Mutating a helical minibinder against a bacterial outer membrane protein

The surface covered by the binder had two parts: a face of beta strands, where glycines and an alanine lay among larger aromatic and aliphatic side chains, and a mostly hydrophobic helical stretch near the N-terminus. It belonged to an outer membrane protein with a beta-barrel domain, from Gammaproteobacteria.

Target sequence: MKLKTTALLLAFVLSTSAIANDTYFGINYLATDVDFGFVSVNPSAIETKYGGFVGNNVAIEGRAGFGLTDDSVNGVDVEVDSILGIYAVYNFQPKGNFNPYALIGYTRGELSTSSSFGSESESENDVSFGFGADFSISDSSAFNIEWIQYIDKSGGEVTGFSAGMVWKF

Starting binder, 85 residues: DDDDEEDEGDSEAVKALKKFRRQLKRHLKMLDKEYEKRMEELEEEAKEDGGEAEEDMALLRRMYLFFRKELVAIIEFAEELIAAQ

Predicted complex (target, then binder):
């Protein structure tokens, strides 16, 4: 299992390397904060990102995330169904060992709530912004941390802290 | 792709988004190709090593479907943003 599983994962990583130069792929653990004003919950998700540089410092990046763990308030479970986004990322030191960055973009988030009486799903879209940093581990890999405000609407605010890995090609 | 063709009226943001969409579509094509290749290899192994190969095939299918679903979702969202411009 482990050796063949490693080979299958490696094949996935290698398939991403067949894209054009100056692209990257990442996977993060995402701890969300969903603030309804009167209460908040902290469901978690896995978030993947695919990015490509369009200039020396600017990348366009797409993200997709789905829920990993839910969180509950007052007998109601809240889960992230999906987080989709497209962002412009300004990298302050794109070739440096420490690369802080800022981003702006547009996010569509979907949440589910469920209780003993049923479940409902809601979707919202908003302009997003955030900040983060890459810490190089090798010439082609980095550890990442980030904070982002995905959605800020009158019905609620969704933010997140994430950490993970980025691979550059 | 006709949808990927840049237009004299496209903003720099739309041009970048269209380029990004092309990169993702290429990535999706390579993912599909790699999946089929690896699945064929595992099917050949299953003729000799049935149970273990079946577990590997199930794992590969789950991984492929997960990443493929995410890539398709991002591509469709990019198309929505391009169309809204």
């Amino acid at each position: 299992m482990k050796l063949k599983t490693t080979a299958l994962l490696l094949a996935f990583v290698l398939s991403t390397s067949a894209i054009a130069n100056d692209t990257y792929f990442g996977i993060n653990y995402l701890a969300t904060d969903v603030d309804f004003g009167f209460v908040s919950v902290n469901p978690s998700a896995i978030e993947t990102k695919y990015g490509g540089f369009v200039g020396n410092n600017v990348a366009i990046e797409g993200r997709a995330g789905f829920g990993l763990t839910d969180d509950s308030v007052n007998g109601v479970d809240v889960e992230v169904d999906s987080i989709l986004g497209i962002y412009a990322v300004y990298n302050f030191q794109p070739k440096g060992n420490f690369n802080p960055y800022a981003l702006i973009g547009y996010t569509r988030g979907e949440l589910s709530t469920s209780s003993s009486f049923g479940s409902e799903s809601e979707s919202e879209n908003d302009v997003s912004f955030g900040f983060g940093a890459d810490f190089s581990i090798s010439d082609s890999s980095a550890f990442n941390i980030e904070w982002i405000q995905y959605i800020d609407k009158s019905g609620g605010e969704v933010t997140g802290f994430s950490a993970g890995m980025v691979w550059k090609f | 792709d006709d949808d990927d063709e840049e237009d004299e009226g496209d903003s720099e943001a739309v041009k970048a988004l269209k380029k990004f969409r092309r990169q993702l579509k290429r990535h999706l094509k390579m993912l599909d190709k790699e999946y089929e290749k690896r699945m064929e290899e595992l099917e050949e192994e299953a003729k000799e090593d049935g149970g273990e190969a079946e577990e590997d095939m199930a794992l590969l299918r789950r991984m492929y479907l997960f990443f493929r679903k995410e890539l398709v979702a991002i591509i469709e969202f990019a198309e929505e943003l391009i169309a809204a411009q």

All structures and binding effects described here came from computational models of the complex, and none was measured.

The binder laid two helices on this surface. Helix 1 ran from the strands around target Y50 to the target's helical stretch, and helix 2 ran back across the strands to target R108. Each round mutated the best design so far and was compared with it.

1. The first round tried F20R+E80K. Binder F20, in helix 1, lay against target Y50, G51, I60, E61, G62 and I86, while E80, in helix 2, formed a salt bridge with target R108. Predicted binding was greatly reduced, and the binder could not be placed reliably. A charge in a largely nonpolar site and a lysine facing an arginine were both plausible causes.

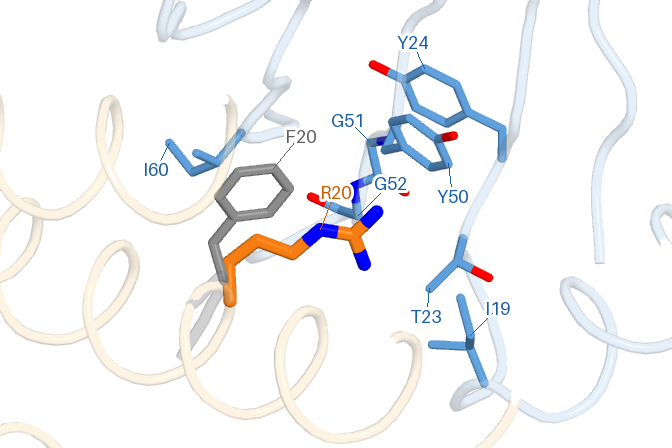
F20R, laid onto the earlier design's pose near target Y50, G51 and I60, with the old side chain gray, the new one orange and target residues blue. The close-ups each come from a single predicted structure, whose polar contacts are dashed; the text counts only contacts that most of the models share.

2. L59Y+F67I changed two helix 2 residues: L59 grazed target T5, and F67 rested on target F25. Computed binding went down. Y59 settled against target T5 and L9, but I67 only brushed target F12, V13 and Y50, and binder E70 lost its hydrogen bond to target T48. The shorter, branched isoleucine probably could not match the ring's reach.

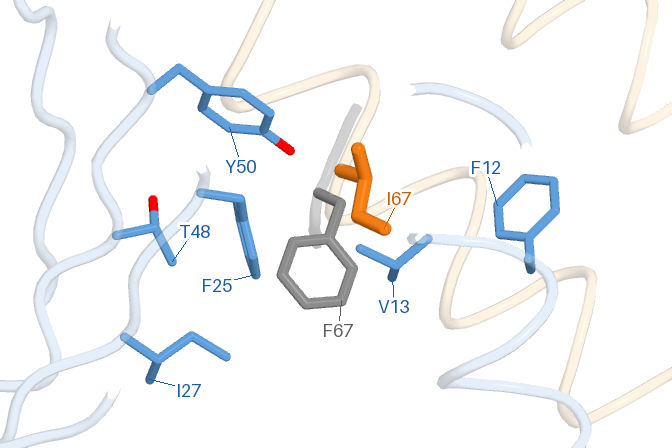
F67I among target F12, V13, F25 and Y50.

3. In D56V+E70W, binder D56 had no consistent partner, whereas E70 hydrogen-bonded to target T48 and touched target A64. The pair was expected to hurt badly. No dependable binding arrangement emerged, perhaps because tryptophan was too bulky for the space beside the threonine.

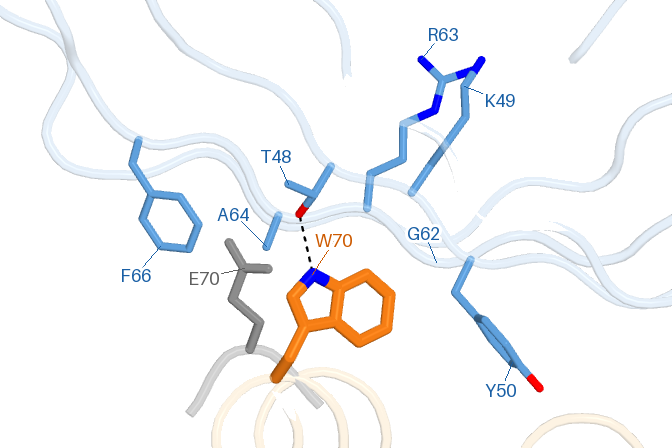
E70W beside target T48, Y50 and A64.

4. Next came R38E+I74F. Binder R38 skimmed target A11, and I74 sat over target Y50, G62, R63 and A64. This variant was expected to be a much weaker binder. E38 met target L8, and F74 kept the isoleucine's partners and added target L84, but binder F77 lost contact with target R108. The larger ring may have shifted the end of helix 2, although the charge reversal could also have contributed.

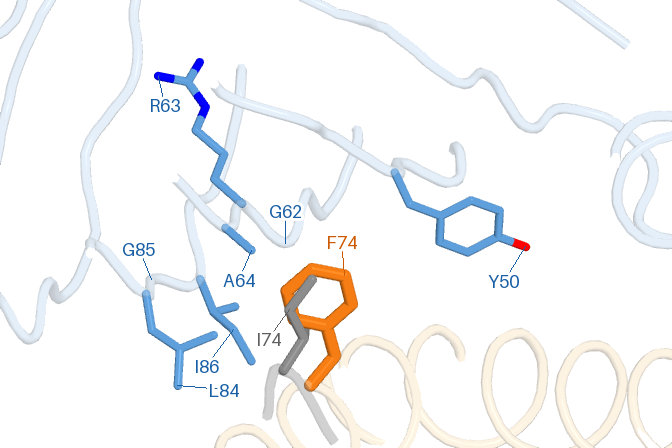
I74F over target Y50, G62, A64 and L84.

5. H27Q+L59E replaced a histidine lying against target T16, I19 and Y50 and the leucine at the edge of target T5. Predicted binding was improved, and both mutations were carried forward. Q27 kept those three contacts and added a hydrogen bond to target S17, while E59 touched the target only lightly. Elsewhere, binder Q23 gained a hydrogen bond to the backbone of target G51, binder E70 gained one to target Y50, and binder M63 reached target V13. Flexible polar side chains may have suited these positions, but neither mutation could be credited alone.

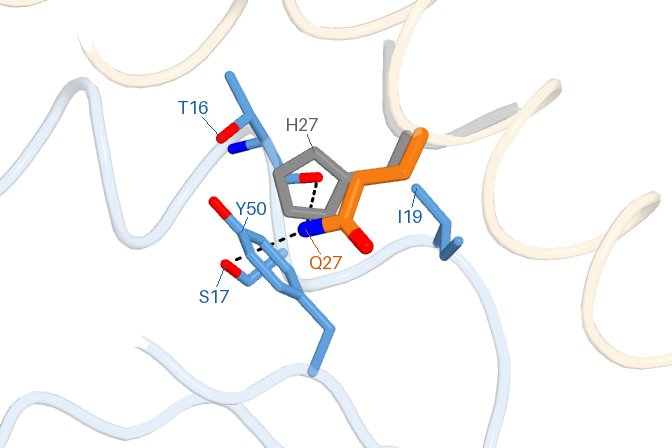
H27Q with target T16, S17, I19 and Y50.

6. Before E70Y+F77M, binder E70 hydrogen-bonded to target T48 and Y50, and F77 covered target L84, G85, I86, Y106 and R108. Computed binding fell steeply, leaving no trustworthy model of the complex. Crowding at position 70, loss of a flat ring over the target's glycine, or both could have been responsible.

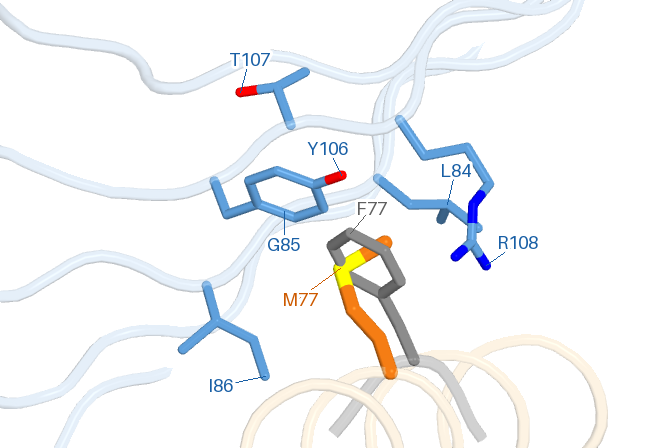
F77M facing target L84, G85, I86 and Y106.

7. E34S+I74W altered a helix 1 glutamate resting on target F12 and T16, and the isoleucine over target G62 and A64. The mutations were expected to hurt severely. The binder's position became uncertain, so no contacts could be read, but an indole was probably too large to fit between helix and strand.

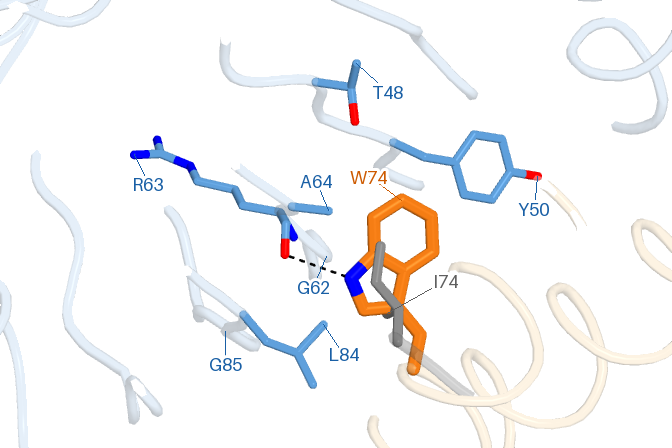
I74W near target Y50, G62, R63 and A64.

8. E59G+I74V shortened two side chains. Binder E59 had brushed target M1, T5 and L9, and I74 had spanned from target Y50 to A64. Predicted binding was sharply reduced. G59 grazed only target L9, V74 no longer reached target Y50, and the hydrogen bonds to target G51 and Y50 disappeared. Together with the aromatic replacements, this suggested a close size requirement at position 74, though glycine may also have destabilized the helix.

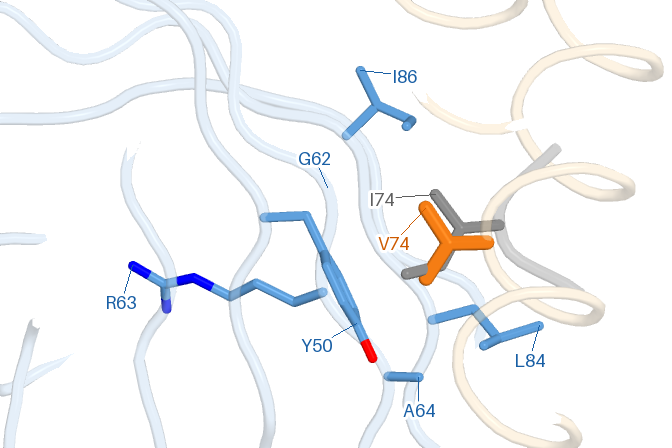
I74V with target Y50, G62 and A64.

9. Q23F+D56W put aromatic rings in place of two hydrogen-bonding residues: Q23 bonded to the backbone of target G51, and D56 by now bonded to target T5. Computed binding went far down. F23 lay on target T23 and G51 and W56 on target T5, but both bonds were gone, and binder A16, F20 and Q27 each lost a contact. The rings seemed to disturb the seating of helix 1.

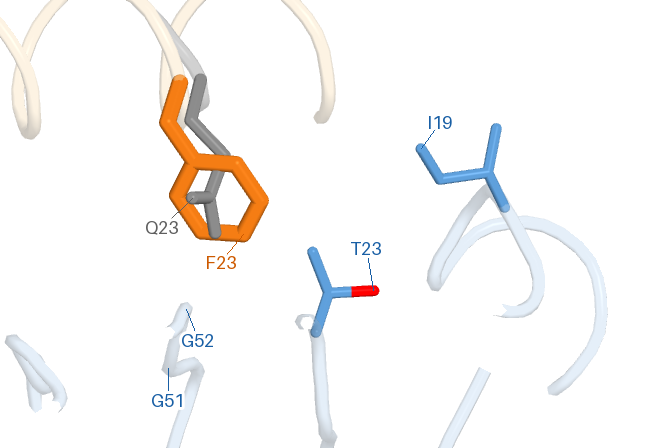
Q23F next to target T23 and G51.

10. In R38M+E80G, binder R38 had loosely touched target L8, A11, F12 and S15, and E80 had paired with target R108. The result was expected to be a weaker binder. M38 leaned on target F12, while G80 made no lasting contact. Losing the salt bridge, or putting glycine in a helix, probably outweighed any new packing.

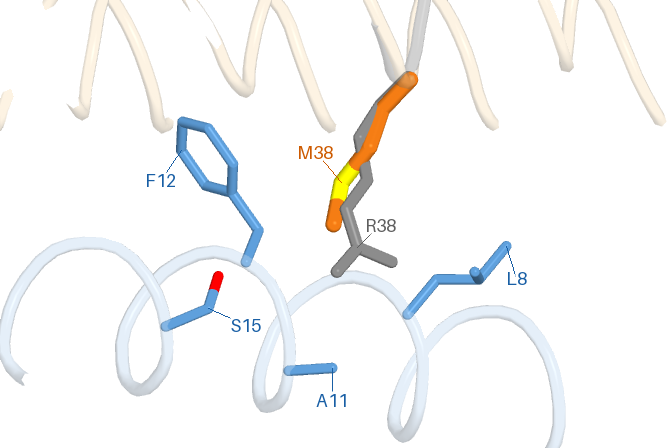
R38M alongside target L8, A11, F12 and S15.

11. M30Q+A73G changed a methionine on target T16 and I19 and an alanine on target L84. Predicted binding was essentially unchanged, and the pair was not kept. Q30 held the methionine's contacts, plausibly because it had a similar length, while G73 scarcely reached target L84. Binder Q27 lost its bond to target S17, suggesting that this bond was dispensable.

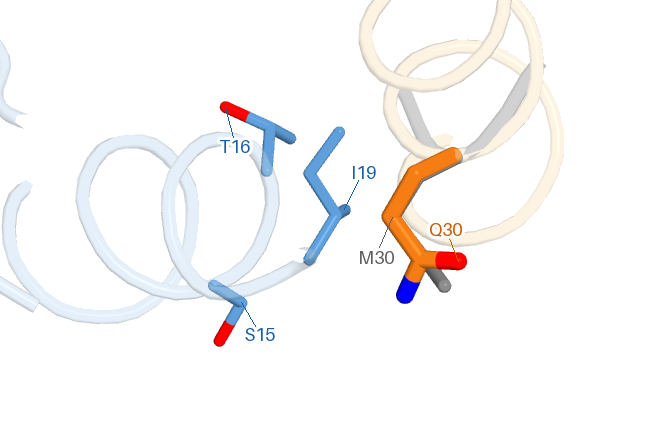
M30Q by target S15, T16 and I19.

12. Both mutations in L24N+E34Q fell in helix 1, where L24 contacted target Y50 and E34 contacted target F12 and T16. Computed binding dropped a long way. The new residues kept the same partners, but binder Q23 lost its backbone hydrogen bond and binder Q27 left target I19. Asparagine was probably a poorer cover for the tyrosine ring, although the contacts did not fully explain so large a loss.

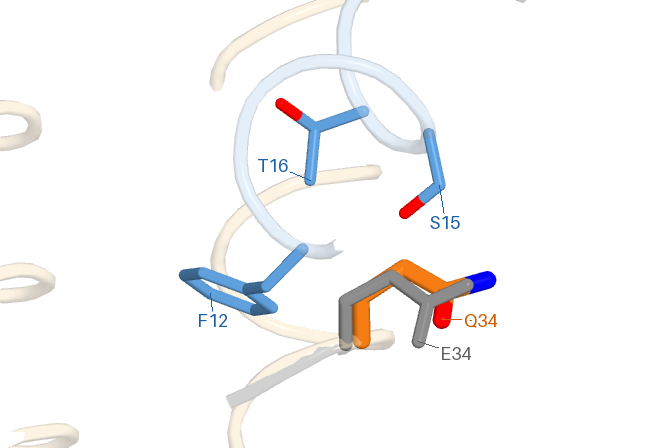
E34Q against target F12, S15 and T16.

13. F67I+A73F removed a ring that lay on target V13 and F25 and added one where alanine met target L84. This was expected to hurt considerably. F73 stayed on target L84, but I67 only skimmed target L9. Hydrogen bonds to target T5, S17 and G51 were lost, though binder D56 gained a salt bridge to target K4. As in round 2, lost aromatic packing at position 67 was a likely contributor.

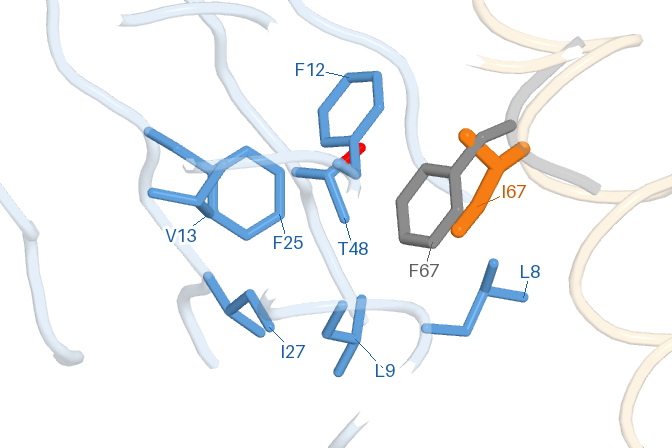
F67I with target L9, V13 and F25.

14. D56A+A73P replaced the aspartate bonded to target T5 and the alanine on target L84. Predicted binding was much reduced. Both new residues still touched those partners, but the hydrogen bonds to target T5, S17, Y50 and G51 were absent. Proline, which lacks a backbone amide hydrogen, may have distorted helix 2 where it crossed the strands.

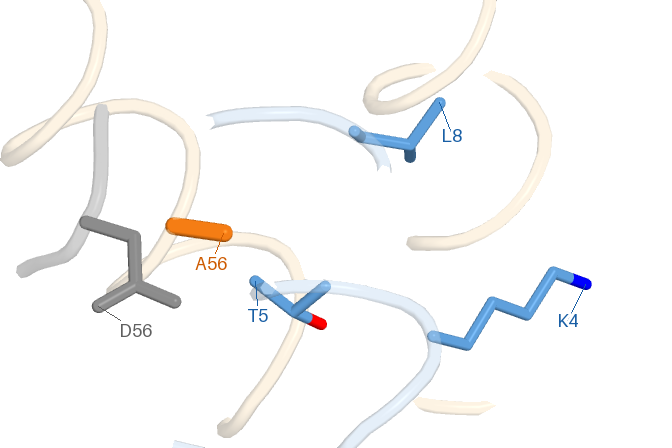
D56A near target K4, T5 and L8.

15. A73I+F77L changed neighbors one helical turn apart. Both touched target L84, and F77 extended across target G85 and I86 to Y106 and R108. The variant was expected to be a far weaker binder, and no reliable placement was found. As with methionine earlier, leucine may have been unable to replace the broad ring, and beta-branched isoleucine could have added strain to the helix.

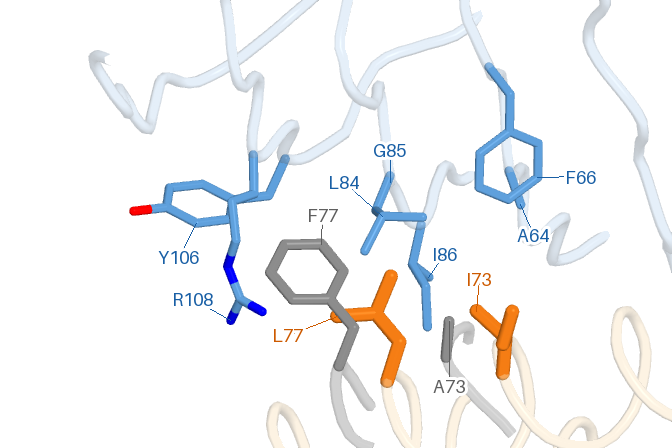
F77L and A73I over target F66, L84, I86 and Y106.

16. Q27H+E70S restored the starting histidine in place of the glutamine bonded to target S17, and shortened the glutamate bonded to target T48 and Y50. Computed binding stayed about level, and the best design so far was retained. H27 hydrogen-bonded to target T16, S70 still bonded to target T48, and binder F66 gained contacts with target I46 and T48. A small polar residue therefore seemed adequate at position 70, and glutamine did not appear essential at 27.

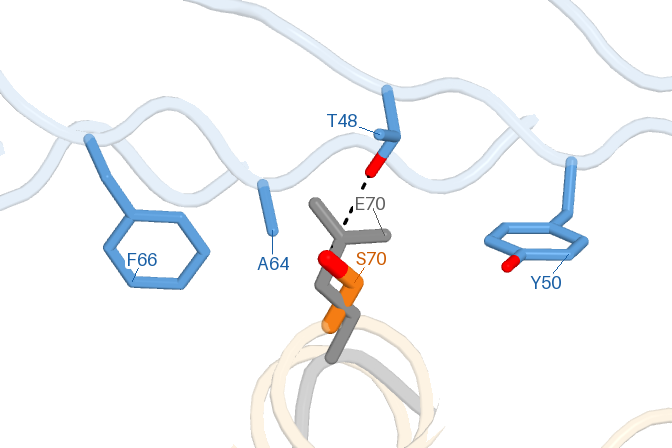
E70S among target T48, Y50, A64 and F66.

17. In E45D+E70K, binder E45 had formed a salt bridge with target K4, and E70 had bonded to the hydroxyls of target T48 and Y50. Predicted binding was heavily reduced. D45 preserved the salt bridge, whereas K70 lost both hydrogen bonds and rested only on target A64. That made the lysine, unable to accept such bonds, the likelier cause.

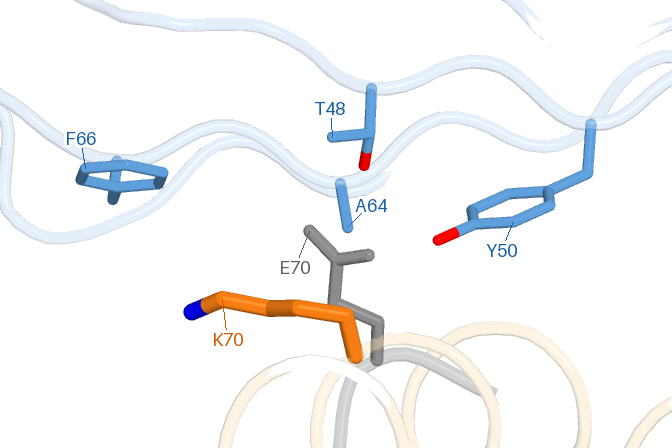
E70K beside target T48, Y50 and A64.

18. A73L+A78L enlarged two helix 2 alanines, one on target L84 and the other just within reach of target I86. The pair was expected to help, and both mutations were kept. L73 bridged target F66 and L84, L78 settled on target I86, and binder F67 gained contact with target T48. Binder E70 lost its bond to target Y50, and binder Q27 left target T16. The leucines probably filled spare hydrophobic space while suiting the helix, though their separate contributions were not resolved.

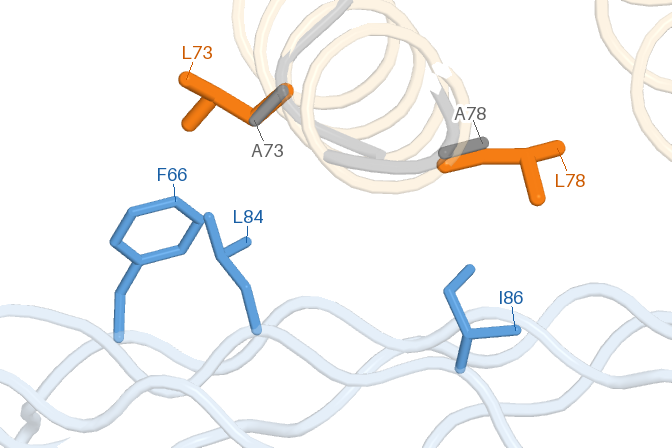
A73L and A78L with target F66, L84 and I86.

The best design overall carried H27Q+L59E+A73L+A78L. It was expected to be a much stronger binder than the starting design, and its interface was modelled with confidence.

Final binder: DDDDEEDEGDSEAVKALKKFRRQLKRQLKMLDKEYEKRMEELEEEAKEDGGEAEEDMAELRRMYLFFRKELVLIIEFLEELIAAQ

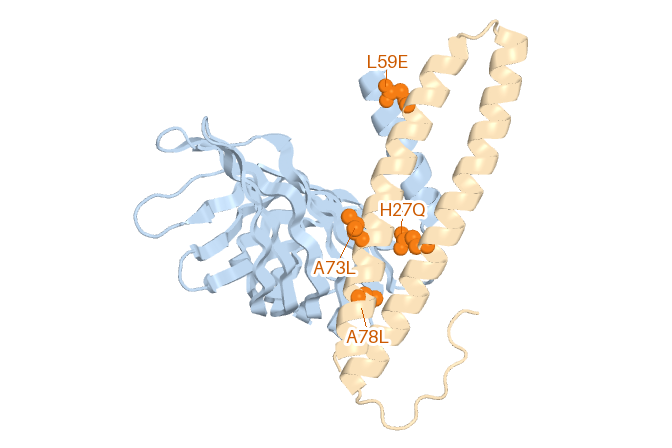
The final complex, with the target pale blue, the binder pale orange and side chains that differ from the start shown as orange spheres.

Against this target, the predictions favored a closely fitted hydrophobic face over the strands, although paired mutations made each assignment an inference. Binder positions 20, 67 and 77 did best with phenylalanine, position 74 with isoleucine, and position 24 with leucine against target Y50. Leucines at 73 and 78 extended that face across target F66, L84 and I86.

Among polar contacts, the models favored glutamate or serine at binder position 70 to bond with target T48, glutamate at 80 opposite target R108, and glutamine at 23 beside the backbone of target G51. Binder positions 27 and 30 appeared more tolerant. The predictions argued against a charge at 20, aromatic rings or lysine at 70, larger or smaller residues at 74, removing the rings at 67 or 77, and proline within helix 2.